# Mutating a minibinder against a VOC family protein

Our target was a VOC family protein from Spirosomataceae.

Target sequence: MKQLFTGLLIFTILQVSAHVTQGQTRLGVVRCNYVALSVKDLTASLPFYSNVLGLNVVAVPAALAASQAWFDVGGGQQIRLVEGRSETNSAKSENTSISLMVSSLRLAEQQLRQRNVSVSRQNGPSGKPILLVNDPDGYQIELSEGKIKTESPGFLQSAAKTLWKSITTVE

Starting binder: DDSDEYARLILQLLRALGLRVRVRERVKDVRDENGRRMKLRMTYFTYEDENGNEMVKPHYAFEYDDDDQ

In silico complex, binder last:
Amino acid sequence: MKQLFTGLLIFTILQVSAHVTQGQTRLGVVRCNYVALSVKDLTASLPFYSNVLGLNVVAVPAALAASQAWFDVGGGQQIRLVEGRSETNSAKSENTSISLMVSSLRLAEQQLRQRNVSVSRQNGPSGKPILLVNDPDGYQIELSEGKIKTESPGFLQSAAKTLWKSITTVE
Amino acid sequence: DDSDEYARLILQLLRALGLRVRVRERVKDVRDENGRRMKLRMTYFTYEDENGNEMVKPHYAFEYDDDDQ
Repeated sequence: MKQLFTGLLIFTILQVSAHVTQGQTRLGVVRCNYVALSVKDLTASLPFYSNVLGLNVVAVPAALAASQAWFDVGGGQQIRLVEGRSETNSAKSENTSISLMVSSLRLAEQQLRQRNVSVSRQNGPSGKPILLVNDPDGYQIELSEGKIKTESPGFLQSAAKTLWKSITTVE
Repeated sequence: DDSDEYARLILQLLRALGLRVRVRERVKDVRDENGRRMKLRMTYFTYEDENGNEMVKPHYAFEYDDDDQ
């Protein structure tokens, strides 16, 4: 009786240990830093990302500034627009989408409709509502409502320091 | 001339703080989300970051160009 329980326990521990060991062979992805979107005309895309979506611009290395624009989407993540898309290769943008979280889906829908932006309201996979809107190249922007725990020890100081660093050289 | 005064004051402040910043401005005709024409005023601030890398921070201003008529 005792040796049968001991053998079963050892077998069970070995099965659990083997599963845990297999689970440790991962690449270790922890987050997305940015997504780069190829666009036909960078200047034509700027009204949508900067004005319609209202995203904050970020500084770009000078070598890239003629052909790229970078936008902050929160959490240290970015959308980067890269000019150079050919008409032939970009016709399939409808299969490419980016999901952005907004603080209020109703406010976002109201603002988009006030601008006469074509927006589609649907239920997402979880049954919660989402909004779908296309950029000038046909990339689909999905909007869903969510809350981010924001902890800012002096949010205005952080914004001023970020602006300072984005304009300045280190002294 | 009047918006030039604002830009000049910003440059004077940045230089008084010892910052090396170049400013360039470009205006282009663009279209809004409804195809209506407007002007995009792009102001590029070029500077050197803390690691010695040359960076450009853009500022975009959108204005409808008609209309007072």

Every structure and binding outcome here was predicted by computer, and none was measured.

## The binder's strands and the loop at 33 and 34

We began with the binder mutations L19Y, Y47R and F62R. L19 had grazed target E171, Y47 had rested on target A59, and F62 had covered target L46, P47, S50 and N51. For this variant, we'd expect binding to be far weaker than that of the parent, our best design so far. No reliable bound structure emerged. A charge on the largely nonpolar patch under F62 was a plausible cause, though the mutations weren't separated.

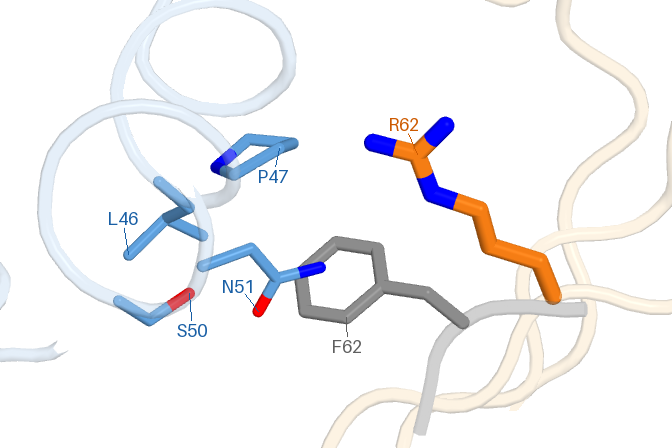
Binder mutation F62R, old side chain gray and new orange, with target L46, P47, S50 and N51 in blue. Dashes in these pictures mark polar contacts in a single prediction; a bond that most other predictions lack is treated as absent in the text.

Round two tried N34Q, N51D and K57L. Loop residue N34 had hydrogen-bonded to the backbone of target R115, while K57, on the third strand, had lain against target V57, V58 and A59. Predicted binding was on par with the parent's. Q34 kept the bond and reached target N116, L57 met target A59 and I167, and binder position 51 stayed uninvolved.

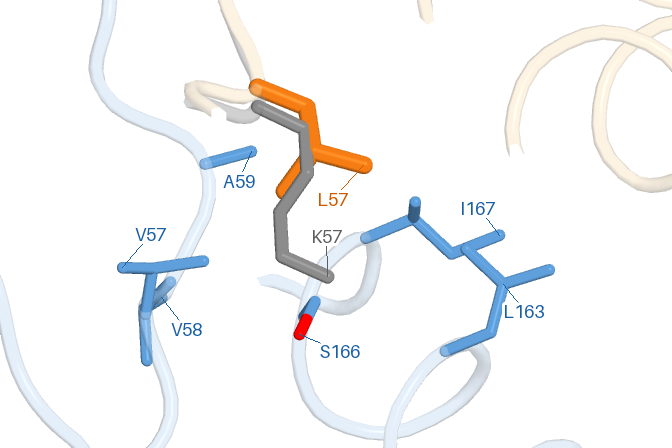
K57L with target V57, V58, A59 and I167.

Next came G18A, K57S and F62Y, changing a noncontacting loop glycine and two contacts we've already met. Given these, the binder was predicted to bind no differently. S57 only brushed target A59, while Y62 hydrogen-bonded to target S50 and the L46 backbone. That patch apparently accepted either aromatic ring.

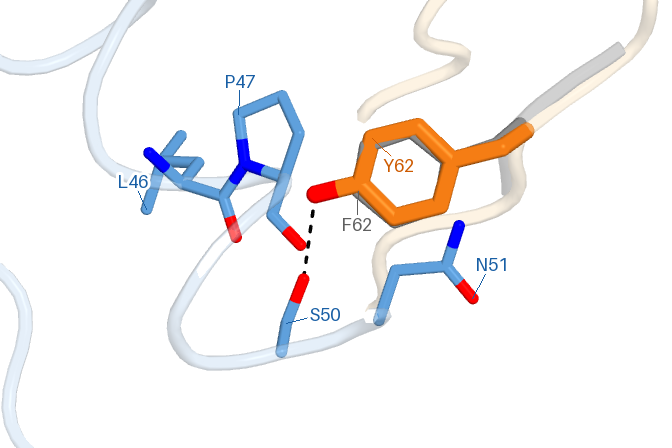
F62Y with target L46, P47, S50 and N51.

Round four brought L14F, Y47F and E48D, of which only Y47 had a steady partner, target A59. We'd expect binding to match the parent's. F47 still rested on that alanine, suggesting the hydroxyl was dispensable here.

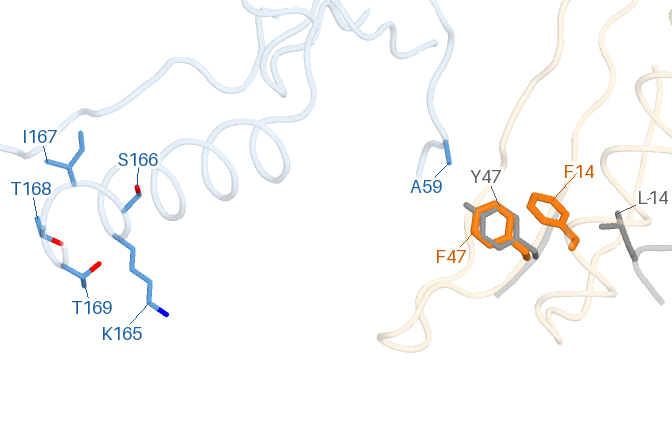
Y47F and L14F with target A59 and K165 through T169.

Round five combined E33P, Y47F and D49F. E33 had touched target V52, R115 and V117, forming a salt bridge with the arginine. Modelled binding was worse than the parent's. The binder shifted, P33 kept only the valines, and neither phenylalanine found a steady partner. Losing the charge pair or stiffening the loop may have been responsible.

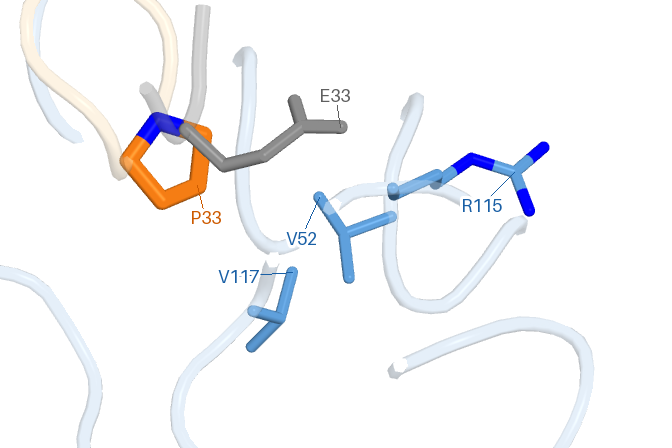
E33P with target V52, R115 and V117.

Then came L40I, Y47F and M55F. L40 had touched target L46, and M55 had spanned target A59, V60 and P61. With these, the binder was predicted to bind worse. I40 kept its contact, but F47 moved to target T168 and F55 also left A59. Uncovering that small nonpolar residue perhaps outweighed gains elsewhere.

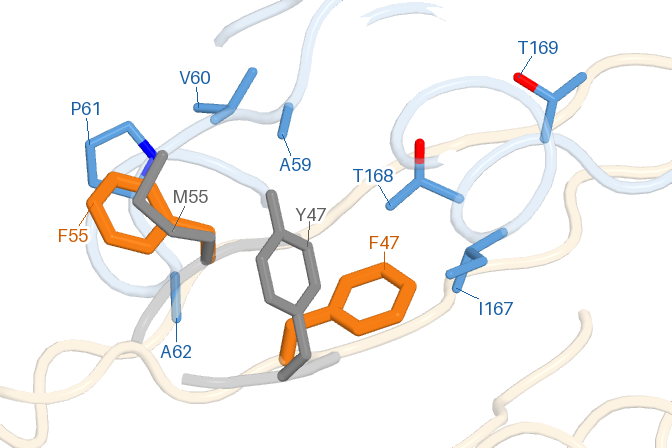
M55F and Y47F with target A59, V60, P61 and T168.

Round seven, still from the starting design, tried E33Y, M38L and K57L. E33 had its salt bridge, M38 sat on target P47, and K57 lay along target V57 to A59. We'd expect this variant to bind more strongly, and it became the parent. Y33 nestled against target P47, F48, V52 and V117 and hydrogen-bonded to the R115 backbone. L38 kept target P47, and L57 met target A59 and S166. Since K57L had appeared in a neutral round, the ring among nonpolar side chains was an attractive, if unproven, explanation.

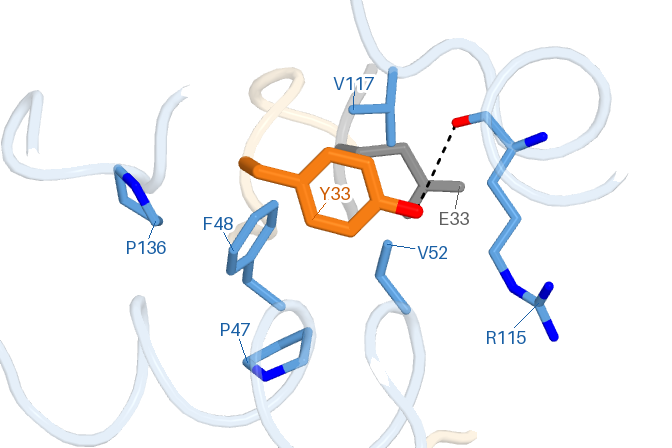
E33Y with target P47, F48, V52, R115 and V117.

## Along target V57 to A66

Round eight made V30G, N34Q and V56S. V30 had skimmed target T43, and N34 had bonded to the backbone of target R115 and N116. V56 had paired its backbone with target V60 and touched A62 and A65. Predicted binding was better than the parent's, so all three were carried forward. Those hydrogen bonds survived, although S56 let go of A65. Elsewhere, binder K28 gained a salt bridge to target E83, Y33 traded target V117 for P136, and L38 reached target T43. The smaller side chains may have let the binder settle differently.

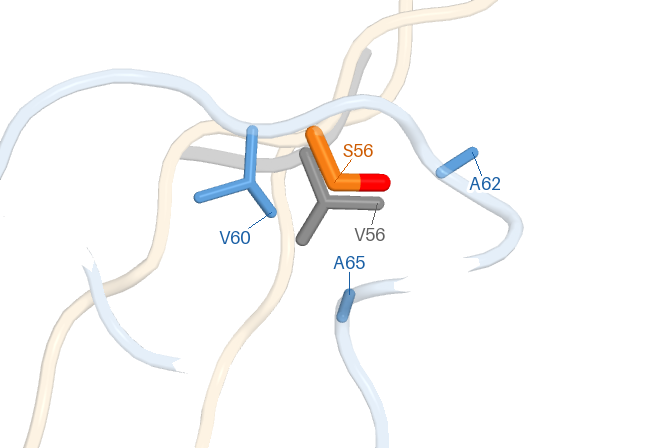
V56S with target V60, A62 and A65.

M42R, N53D and E63D then changed strand residues that lacked steady target contacts. The resulting binder was expected to bind no differently. R42 hydrogen-bonded to the backbone of target A66, but binder K28 lost its bridge to E83, so gain and loss perhaps cancelled.

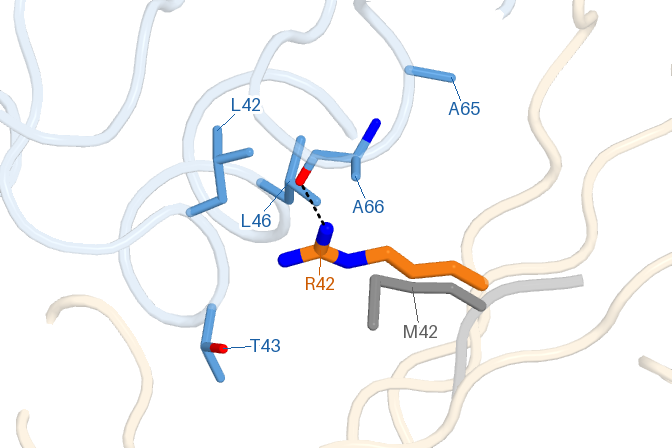
M42R with target T43, L46, A65 and A66.

Round ten tried E50D, E54V and E63D. Only E54 had engaged the target, resting on A62 and pairing with its backbone. We'd expect binding on par with the parent's. V54 preserved both interactions, as seemed reasonable for a contact made partly through the main chain.

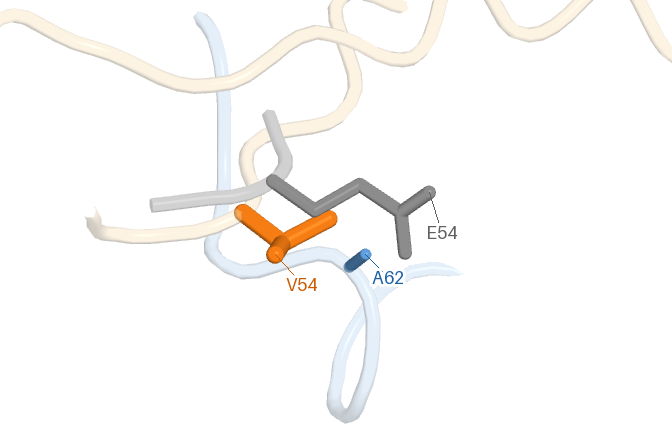
E54V with target A62.

In round eleven we had D29P, Y44F and S56T. D29 had no steady partner, Y44 had touched target A65 and bonded to its backbone, and S56 had paired with target V60. Computed binding was level with the parent's. F44 lost the hydrogen bond, while T56 kept its pairing and added contact with A65, possibly compensating.

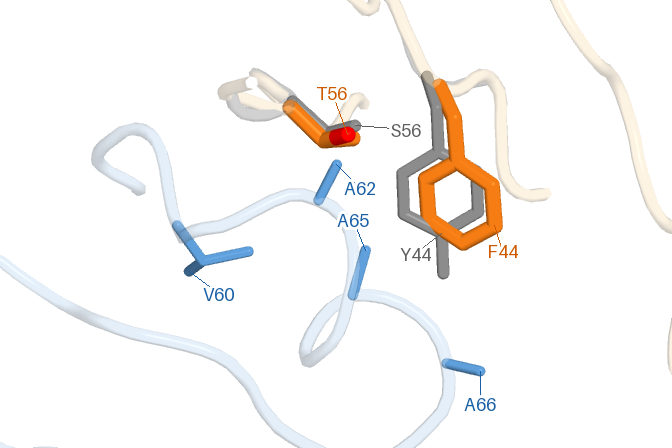
S56T and Y44F with target V60, A62, A65 and A66.

Round twelve replaced leucines through L38K, L40I and L57I. They had touched, respectively, target T43 and P47, T43 and L46, and V58 and A59. Given these, the binder was expected to bind worse. K38 and I40 kept their partners, K38 even bonding to the T43 backbone, but I57 lost V58. Isoleucine's branching near the backbone may have fitted poorly, or lysine's charge may have been costly to bury.

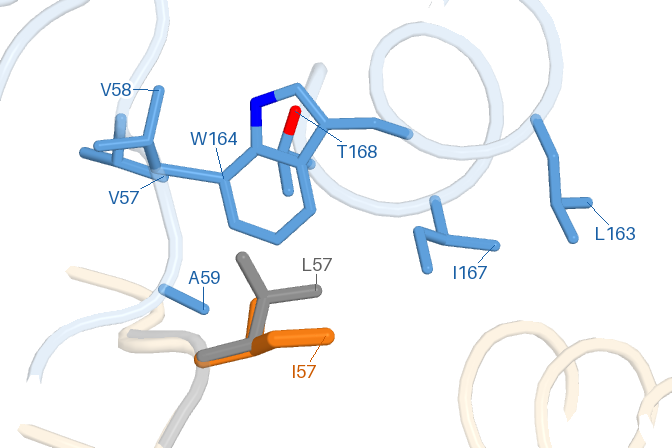
L57I with target V57, V58, A59 and I167.

Next were R31M, S56I and P58L. R31 had grazed target T43 and A44, S56 had met target V60 and A62, and P58 had sat on target V57. We'd expect far weaker binding than the parent's. The complex couldn't be modelled with confidence, leaving no contacts to interpret. Position 56 had accommodated branched valine and threonine, which cast some suspicion on losing the proline.

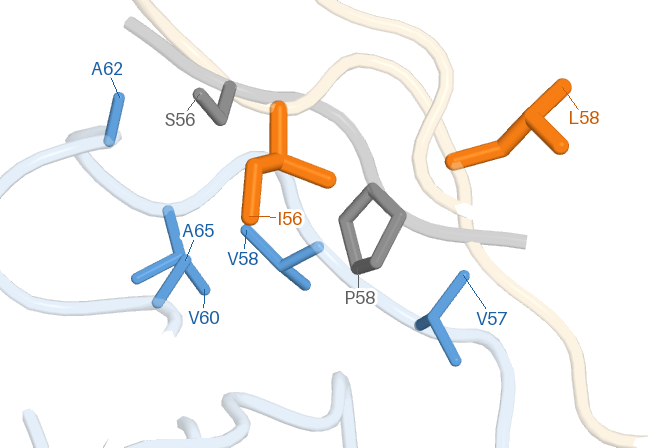
S56I and P58L with target V57, V60, A62 and A65.

Round fourteen combined Y6E, E54V and D66P. E54 had paired with target A62, whereas Y6 in the helix and D66 in the tail had no steady contacts. Predicted binding was better, and this became the parent. V54 made the same contacts as glutamate, and the other two still made none, so the interface didn't explain the gain. With E54V already seen in a neutral round, an effect on the binder's own fold was possible.

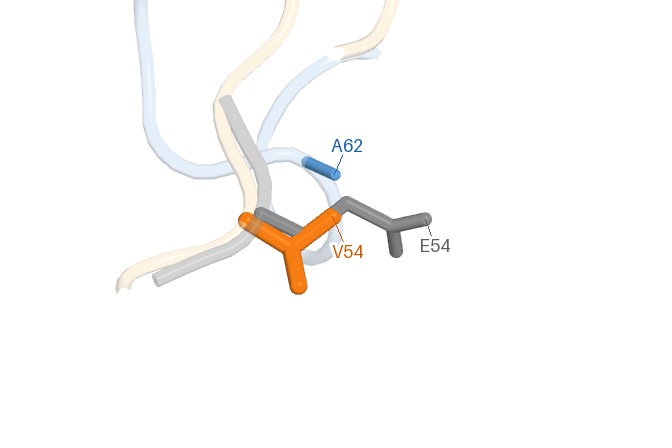
E54V beside target A62.

## The first strand and target D41 to P47

Round fifteen made K28R, D32E and L40M. K28 had formed salt bridges with target D41 and E83, D32 had leaned on target P47, and L40 on target T43. With these, the binder was predicted to bind far worse. R28 kept both bridges and M40 added target L46, but E32 lost its contact, and binder Y33 came away from target F48, V52 and P136. These conservative swaps seemed to have dislodged the tyrosine.

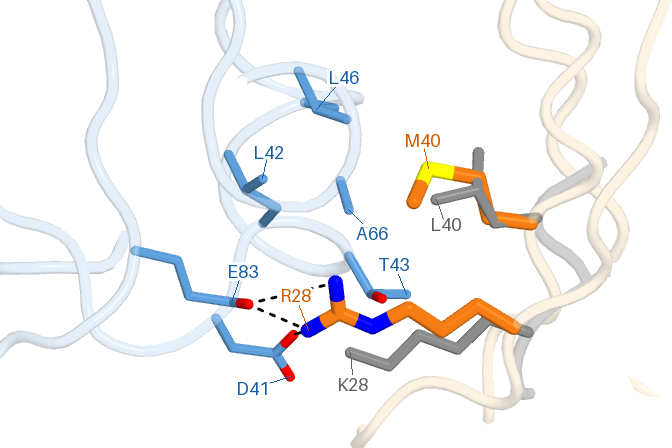
K28R and L40M with target D41, T43, L46 and E83.

Then came R26Y, D32H and D49A. D32 had rested on target P47, while R26 and D49 had just brushed target A66 and T169. We'd expect weaker binding than the parent's. H32 kept P47, but Y26 and A49 had no steady partners. The cost may have been indirect, as binder L14, K28 and L38 lost target I167, D41 and T43, respectively.

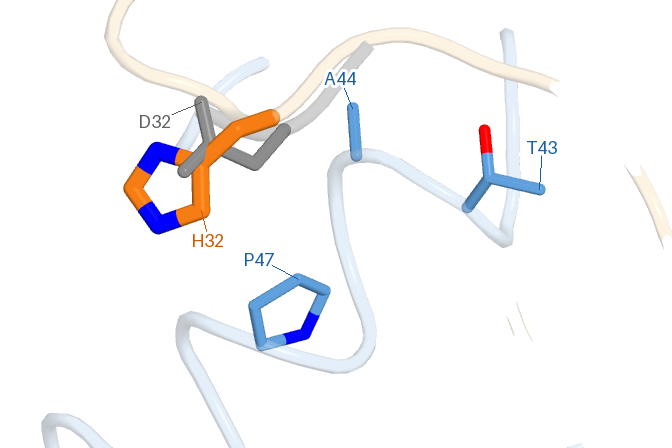
D32H with target T43, A44 and P47.

Round seventeen tried R31L, D32S and P58V, where the old residues had grazed target T43 and A44, touched P47, and touched V57. Modelled binding was far worse than the parent's. S32 lost its contact, and V58 only skimmed target V57 and A65. Binder K28 lost target E83, and Y33 lost target F48 and P136, again suggesting that the tyrosine depended on its neighbours.

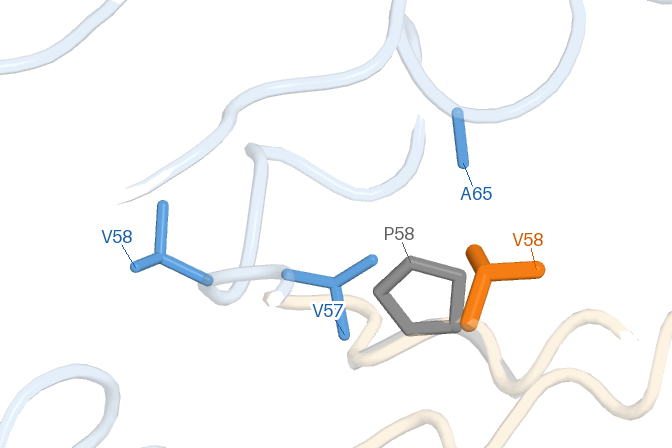
P58V with target V57, V58 and A65.

## The whole interface

The best design came from round fourteen and was predicted to bind far better than the start, with a confidently modelled interface. It carried Y6E, V30G, E33Y, N34Q, M38L, E54V, V56S, K57L and D66P.

Final binder: DDSDEEARLILQLLRALGLRVRVRERVKDGRDYQGRRLKLRMTYFTYEDENGNVMSLPHYAFEYDPDDQ

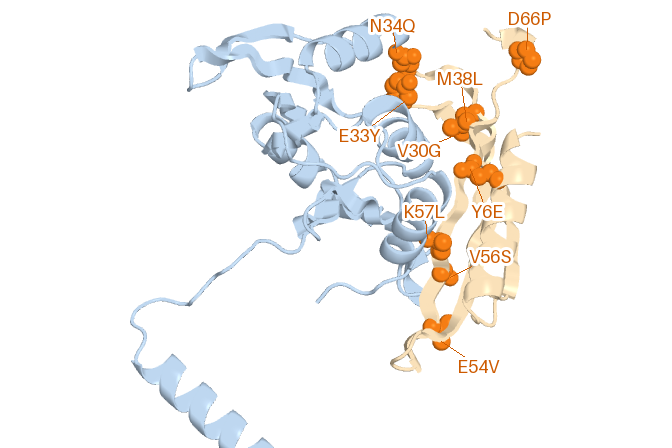
The final complex, with the target pale blue, the binder pale orange, and side chains that differ from the start as orange spheres.

So what did this target want? The predictions favored a tyrosine at binder position 33, against target P47, F48, V52 and P136, and an amide at 34 for the backbone of target R115 and N116. They favored a positive charge at 28, facing target D41 and E83, and leucines at 38 and 40 over target T43.

Along the third strand, binder positions 54 and 56 paired through their backbones and tolerated different side chains. M55, L57 and P58, with a ring at 47, covered target V57 to P61. Aromatics at binder 60 and 62 covered target L46, while the helix's L13 and L14 met target L163.

The predictions disfavored arginines in place of the rings at 47 and 62, proline at 33, phenylalanine at 55, and every replacement tried for R31, D32, L40, D49 or P58. Each came alongside other mutations, so treat these as cautions whose individual costs remained unknown.